The target is a hemerythrin-like domain-containing protein from Rhodospirillales.

Target sequence: MNILWLPSFETGIADIDDDHRELVESVQEIEKNLAAGDIKKCSDLFHQFIEQAAHHFEKEEAFLDSIDFPRLQFHSAVHMRLLEMGKEALKIIETNLDQEAAKKCLEEMIYFLLEDVIKADAEFKSYAQKKGIF

Starting nanobody, numbered sequentially along the chain: QVQLVESGGGLVQAGGSLRLSCAASGSIGNFVFMGWYRQAPGKQRELVAVISNRGKTDYADSVEGRSTISSDNAKNTVYLQLSSLKPEDTAVYYCNAVEGPGSDLFYGKMYWGQGTQVTVSS

Modelled complex:
């Protein structure tokens, strides 16, 4: 599985888009190490990915708050659910360092990214355009 | 330990209504958010409605205009009123509560009920 950055993922907000690109790059690094069979490295990288995602969500929510985004609390609730899912997947990896656990963890990250990027793009991109922010 | 208990699910015909209740073992004002999720067979759990500790509400597009989330602090209970029910609303509905960030700076702790089944027949 090879995740690729698509133009449709862009929000038009450079700081947010940079974070999304960094998250995609982190998944690509995990894919590389899974192919190399370095499961311990994949576990460490996934732990770091969850921390990156948490920091990114905090930044994104601060931006959405600054533009008075009306659906901020719905967005924040979705972010908290996504982090919970990632934390659950991380527990599986940390208690069972094998190829299948690492693969499942990677699949959860892909879902994690698609949920955030696609849904966030549709909702707040439309709002930001209406407000003339970009 | 926080416990959330859902009730009010059941079988209902399309076009009908249900009121789901979620009773909490502690004060619901201590949570940043409370809300309802649902999970249909073979699908991911999705957020349906959320209410903040300040009473602000929001809804998924799929139930907008057909649902109302509310709270009663005296009873430590959050409600979800669903109306104009459709077969696609069939799912297990889960109550959810979120604490603010404690010593964990990245995210708050989430609590879940055991779920209540809603089945909408055509």
């Amino acid at each position: 599985m090879n995740i690729l950055w698509l133009p449709s993922f862009e929000t038009g907000i450079a700081d947010i888009d940079d974070d999304h690109r960094e998250l995609v790059e982190s998944v690509q690094e995990i894919e590389k190490n899974l192919a190399a069979g370095d499961i311990k490295k994949c576990s460490d990288l996934f732990h770091q990915f969850i921390e990156q995602a948490a920091h990114h969500f905090e930044k994104e929510e601060a931006f959405l708050d600054s533009i008075d985004f009306p659906r901020l609390q719905f967005h924040s609730a979705v972010h908290m659910r996504l982090l919970e899912m990632g934390k659950e997947a991380l527990k599986i990896i940390e208690t069972n360092l094998d190829q299948e656990a690492a693969k499942k963890c990677l699949e959860e990250m892909i879902y994690f990214l698609l949920e955030d990027v696609i849904k966030a793009d549709a909702e707040f991109k439309s709002y930001a355009q209406k407000k003339g922010i970009f | 330990q926080v416990q959330l208990v859902e009730s009010g699910g059941g079988l209902v015909q399309a076009g009908g209504s249900l009121r789901l209740s979620c009773a909490a073992s502690g004060s619901i004002g201590n949570f940043v958010f409370m809300g309802w999720y649902r999970q249909a067979p073979g699908k991911q759990r999705e957020l349906v409605a959320v209410i903040s500790n300040r009473g602000k509400t929001d809804y998924a597009d799929s139930v907008e205009g057909r649902s109302t989330i509310s709270s009663d602090n005296a009873k430590n209970t959050v409600y979800l009123q669903l109306s104009s029910l459709k077969p696609e609303d069939t799912a297990v509905y889960y109550c959810n509560a979120v604490e603010g960030p404690g010593s964990d700076l990245f995210y708050g702790k989430m609590y879940w009920g055991q779920g209540t089944q809603v089945t909408v027949s055509s």

All structures and outcomes described here come from computation, not experiment.

Where V50A is made, the nanobody's predicted affinity slips. V50, in CDR2, rests against the target's Q73, and the alanine variant cannot be placed on the target reliably. Removing two methyl groups probably leaves a gap in the packing. The starting design remains the current lead.

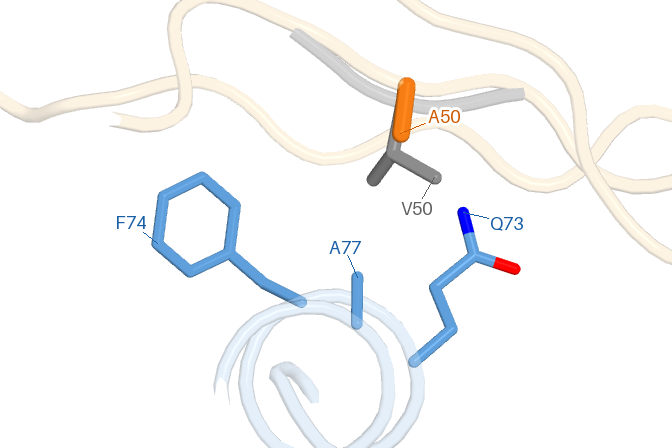
V50A laid onto the earlier pose, with the old side chain in gray, the new one in orange and target residues Q73, F74 and A77 in blue. Throughout, dashed lines are the polar contacts of just the one model drawn; the text follows the consensus of the predictions, so the two can differ.

Binding under M110K is predicted to be impaired, and the change is dropped. In CDR3, M110 lies across the target's M80, R81 and E84; with lysine, no dependable binding arrangement emerges. Although lysine could in principle pair with E84, its charge may be poorly accommodated beside M80 and R81.

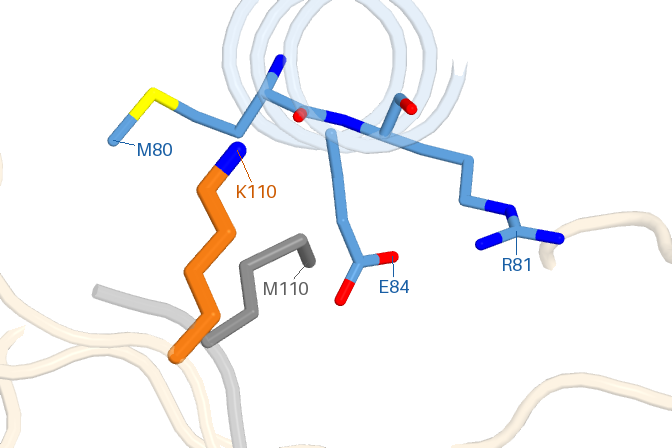
M110K laid onto the earlier pose, with target residues M80, R81 and E84.

The next round tries F33K; modelled binding drops. The ring of F33, in CDR1, meets the target's Q73 and S76, whereas the lysine variant's placement is uncertain. A flexible, charged side chain may be costly to bury against this helix. The lead keeps F33.

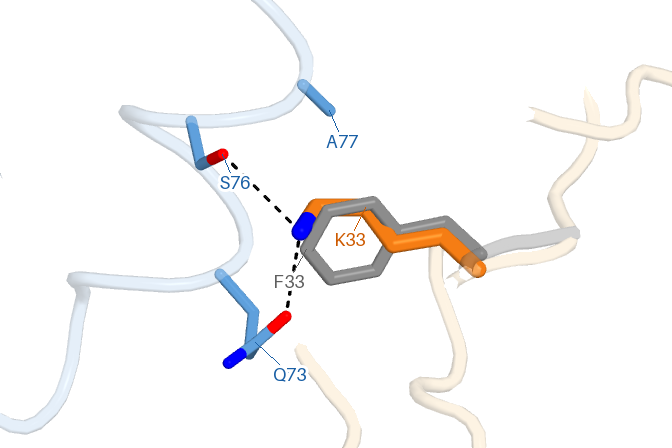
F33K with target residues Q73, S76 and A77.

With D58W, expected affinity falls. D58, in CDR2, sits against the target's R71 and F74 and forms a salt bridge with the arginine. The variant has no trustworthy pose, but tryptophan cannot supply that charge pairing and may also crowd the site. Aspartate stays.

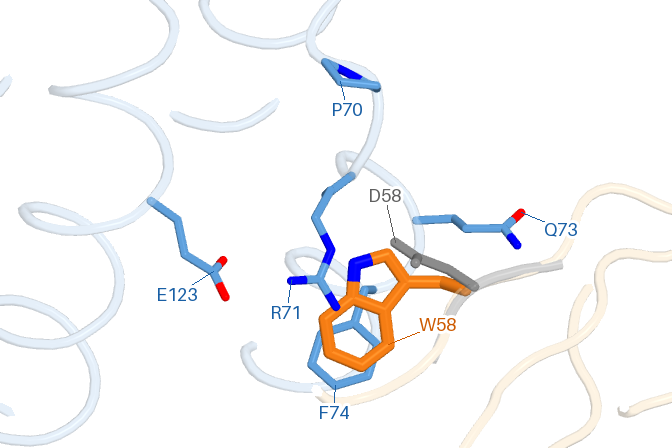
D58W laid onto the earlier pose, with target residues including P70, R71, Q73 and F74.

Computed binding under M110A is impaired, so the lead is unchanged. Alanine is presumably too short to reproduce methionine's contacts with the target's M80, R81 and E84, although the variant's geometry is unresolved. Since both lysine and alanine fare worse, the position appears to need reach and nonpolar character together.

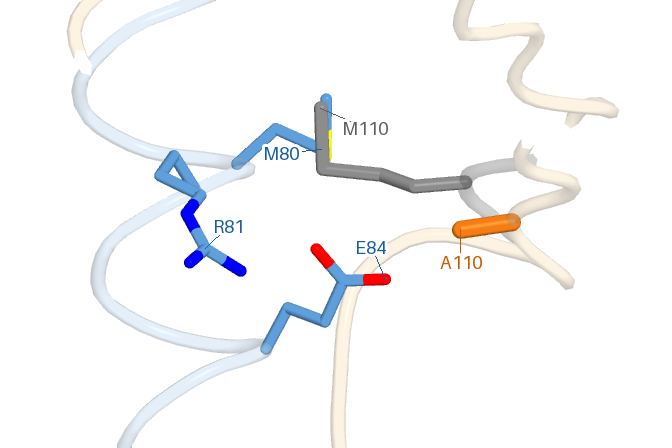
M110A with target residues M80, R81 and E84.

G108F is tried next; predicted binding rises sharply. G108, in CDR3, only grazes the target's M80. Phenylalanine lies against M80, L83, E84 and K87, and its backbone hydrogen-bonds to K87. The ring probably covers a nonpolar patch formed by the methionine, the leucine and the hydrocarbon stems of the two charged residues.

The surrounding contacts shift too. The binder's L105 reaches target A54, and its F106 gains a backbone hydrogen bond to K87. Meanwhile, binder Y107 leaves M80 and L83, and binder F33 leaves Q73. The G108F design becomes the current lead.

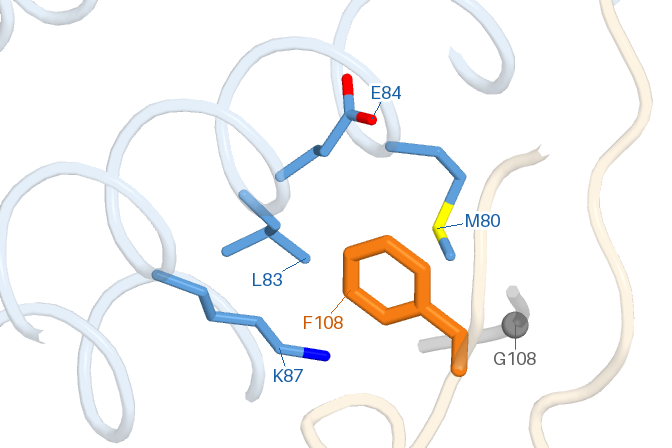
G108F with target residues M80, L83, E84 and K87.

Where F33N is made on this lead, predicted affinity is about the same, and the change is not kept. F33 now contacts the target's S76 and M80, while asparagine merely brushes Q73 and M80. Binder V98 picks up contact with M80, and L105 loses target A54. The ring thus seems dispensable here, and the earlier setback with lysine may reflect its charge or the absence of F108.

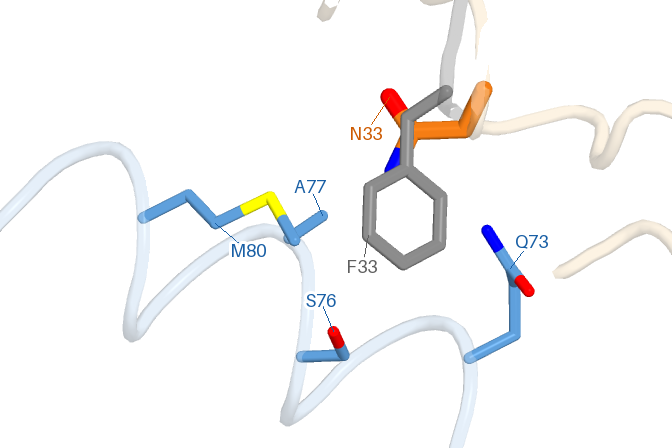
F33N with target residues Q73, S76, A77 and M80.

Modelled binding under Y59H is preserved. This CDR2 residue hydrogen-bonds to the target's R71 through its backbone, and histidine does likewise, which probably explains the tolerance. Binder F33 also regains target Q73, without evident benefit. The lead retains tyrosine.

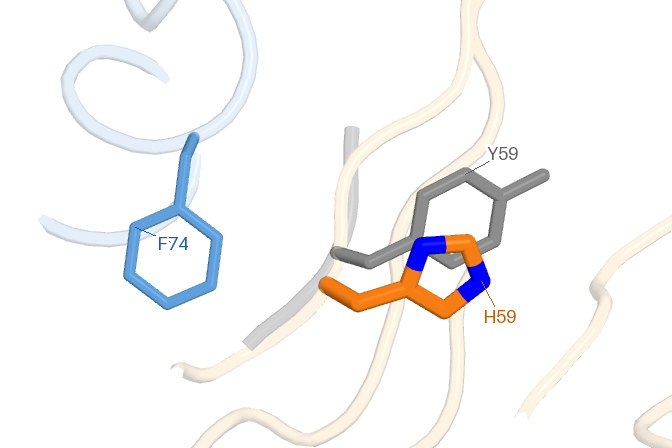
Y59H with target residue F74.

The following round tries D58Y; computed binding drops steeply, and the change is discarded. Aspartate's salt bridge to target R71 and its contact with F74 give way to a complex that cannot be modelled with confidence. As with tryptophan, either the lost charge or the added bulk could be responsible.

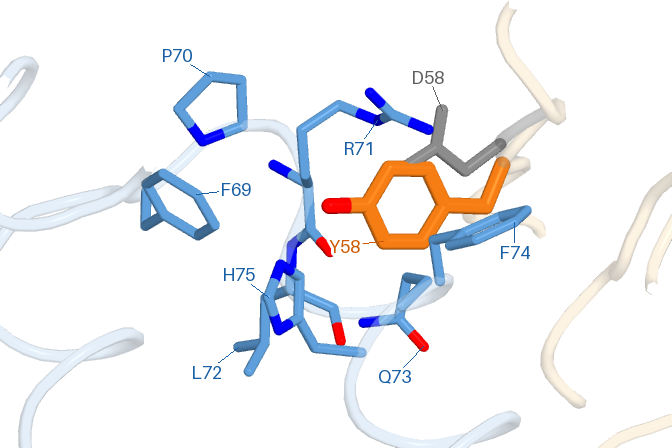
D58Y laid onto the earlier pose, with target residues F69 through H75.

With F106V, expected affinity is essentially preserved. In CDR3, F106 touches the target's H47, I50, E51 and K87, whereas valine keeps only the backbone hydrogen bond to K87. Elsewhere, binder F33 and V98 gain contacts with target Q73 and M80 respectively, L105 loses target A54, and binder D104 approaches the like-charged target E58. The ring's contacts may contribute little, or the rearrangement may offset their loss. F106 stays in the lead.

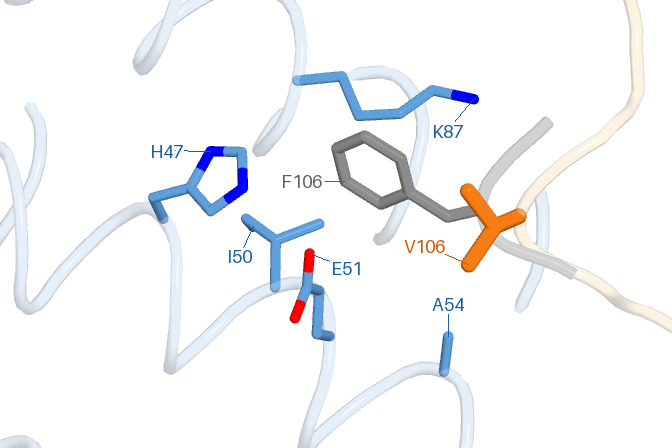
F106V with target residues H47, I50, E51, A54 and K87.

Binding under D58M is predicted to be severely impaired, so the lead keeps aspartate. No credible pose replaces the one in which D58 meets the target's R71 and F74. Flexible methionine fails as the aromatic residues do, which points to the lost negative charge as the common cause, though all three are also larger than aspartate.

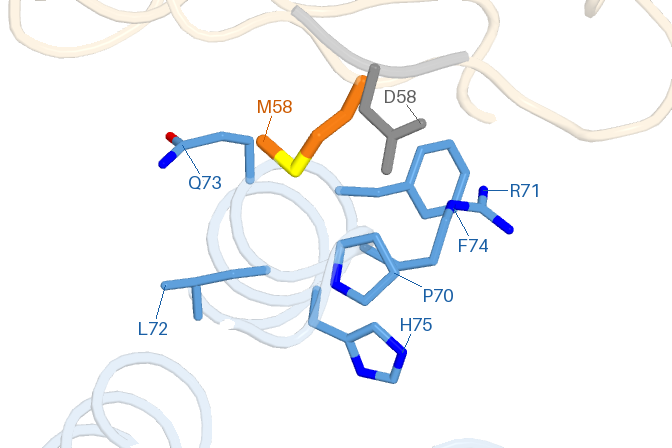
D58M laid onto the earlier pose, with target residues P70 through H75.

F108I is tried; modelled binding declines. Isoleucine still reaches the target's M80 and L83 but gives up E84 and K87, including the backbone hydrogen bond. The binder also loses the hydrogen bond from its W112 to E84 and the contact between L105 and target A54. New contacts from binder V32 and F33 to M80 and Q73, and a hydrogen bond from D58 to the backbone of target F74, do not compensate. Hydrophobicity alone seems insufficient without the breadth of the ring, and F108 is retained.

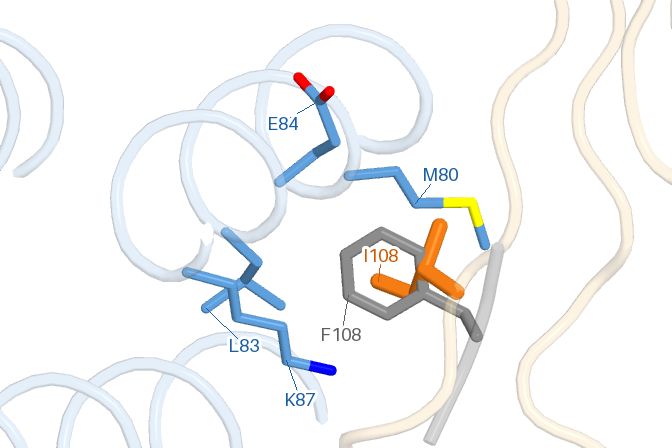
F108I with target residues M80, L83, E84 and K87.

Where G100L is made, predicted affinity climbs. Neither glycine nor leucine at this CDR3 position makes a persistent contact with the target. Further along the loop, however, L105 trades target A54 for F57 and gains a backbone hydrogen bond to E58, while D104 comes close to that same glutamate. Leucine allows fewer backbone conformations than glycine, so it may act indirectly by shaping the loop. G100L joins G108F in the current lead.

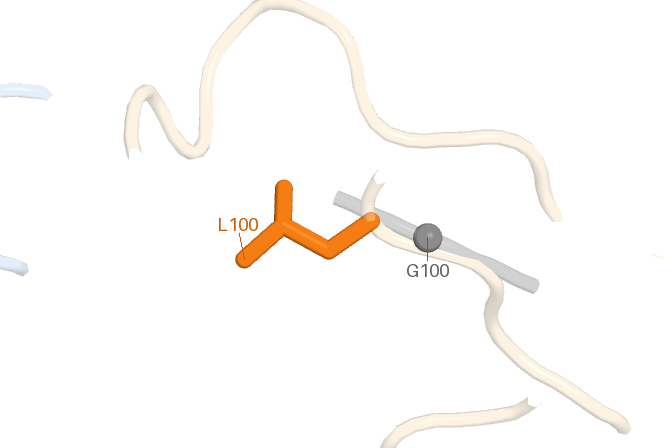
G100L, with no target residue near enough to be drawn.

Computed binding under V32K is improved, and the change is carried into the current lead. V32, in CDR1, has no lasting contact with the target, and lysine only skims its S76. These contacts do not explain the gain.

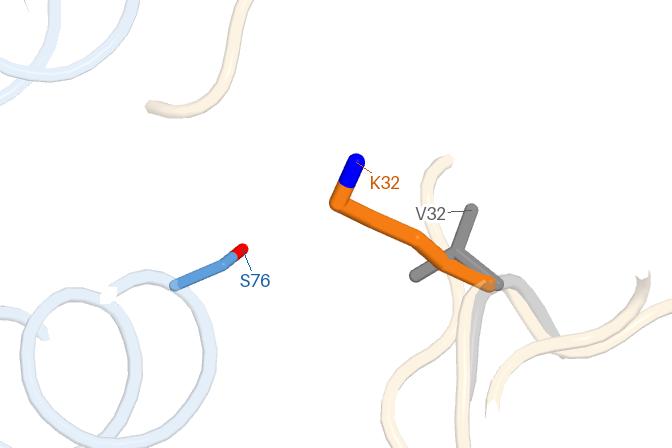
V32K with target residue S76.

The next round tries D104S; predicted binding holds steady. In CDR3, D104 sits near the target's E58, where two negative charges would be expected to repel, and serine forms a hydrogen bond to E58 instead. The tidier chemistry brings no clear advantage, perhaps because water screens the repulsion and competes for the hydrogen bond. The lead keeps D104.

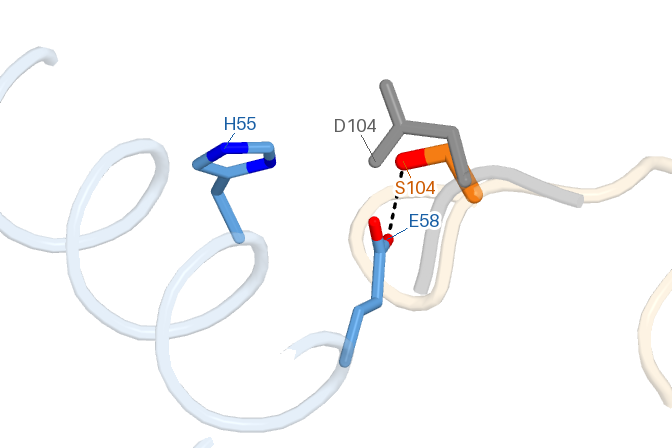
D104S with target residues H55 and E58.

The best design overall is V32K/G100L/G108F. It is predicted to bind far better than the starting nanobody, with moderate confidence in the modelled interface.

Final sequence: QVQLVESGGGLVQAGGSLRLSCAASGSIGNFKFMGWYRQAPGKQRELVAVISNRGKTDYADSVEGRSTISSDNAKNTVYLQLSSLKPEDTAVYYCNAVELPGSDLFYFKMYWGQGTQVTVSS

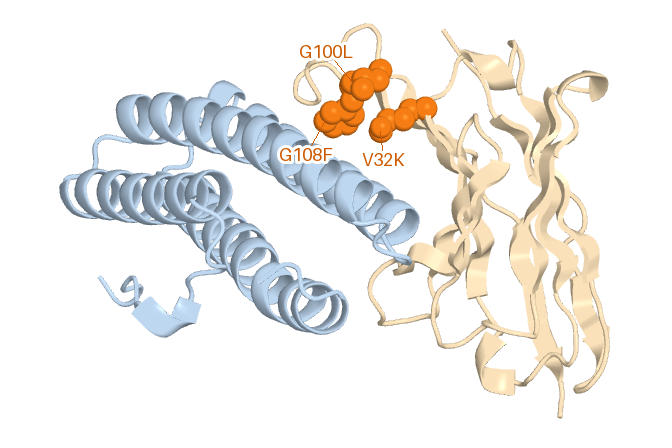
The final complex, with the target in pale blue, the binder in pale orange and the side chains of V32K/G100L/G108F as orange spheres.

The predictions favor a binder that engages two areas of this target. The helical face bearing M80, R81, L83, E84 and K87 calls for substantial nonpolar side chains: a broad ring at binder position 108 and methionine at 110, alongside framework W112, which hydrogen-bonds to E84. The area around target R71, Q73 and F74 calls for charge complementarity and close packing. Binder D58 pairs with R71, as does the untested D61, while V50 fills the space against Q73 and A77.

The predictions also favor leucine at binder position 100, possibly for presenting L105 to target F57 and E58, and lysine at 32, for reasons that remain unclear. Positions 59, 104 and 106 tolerate the substitutions tried, as does 33 with asparagine once F108 is present. The changes to avoid are bulky neutral residues at 58, truncation to alanine at 50 or 110, lysine at 33 or 110, and loss of the ring at 108.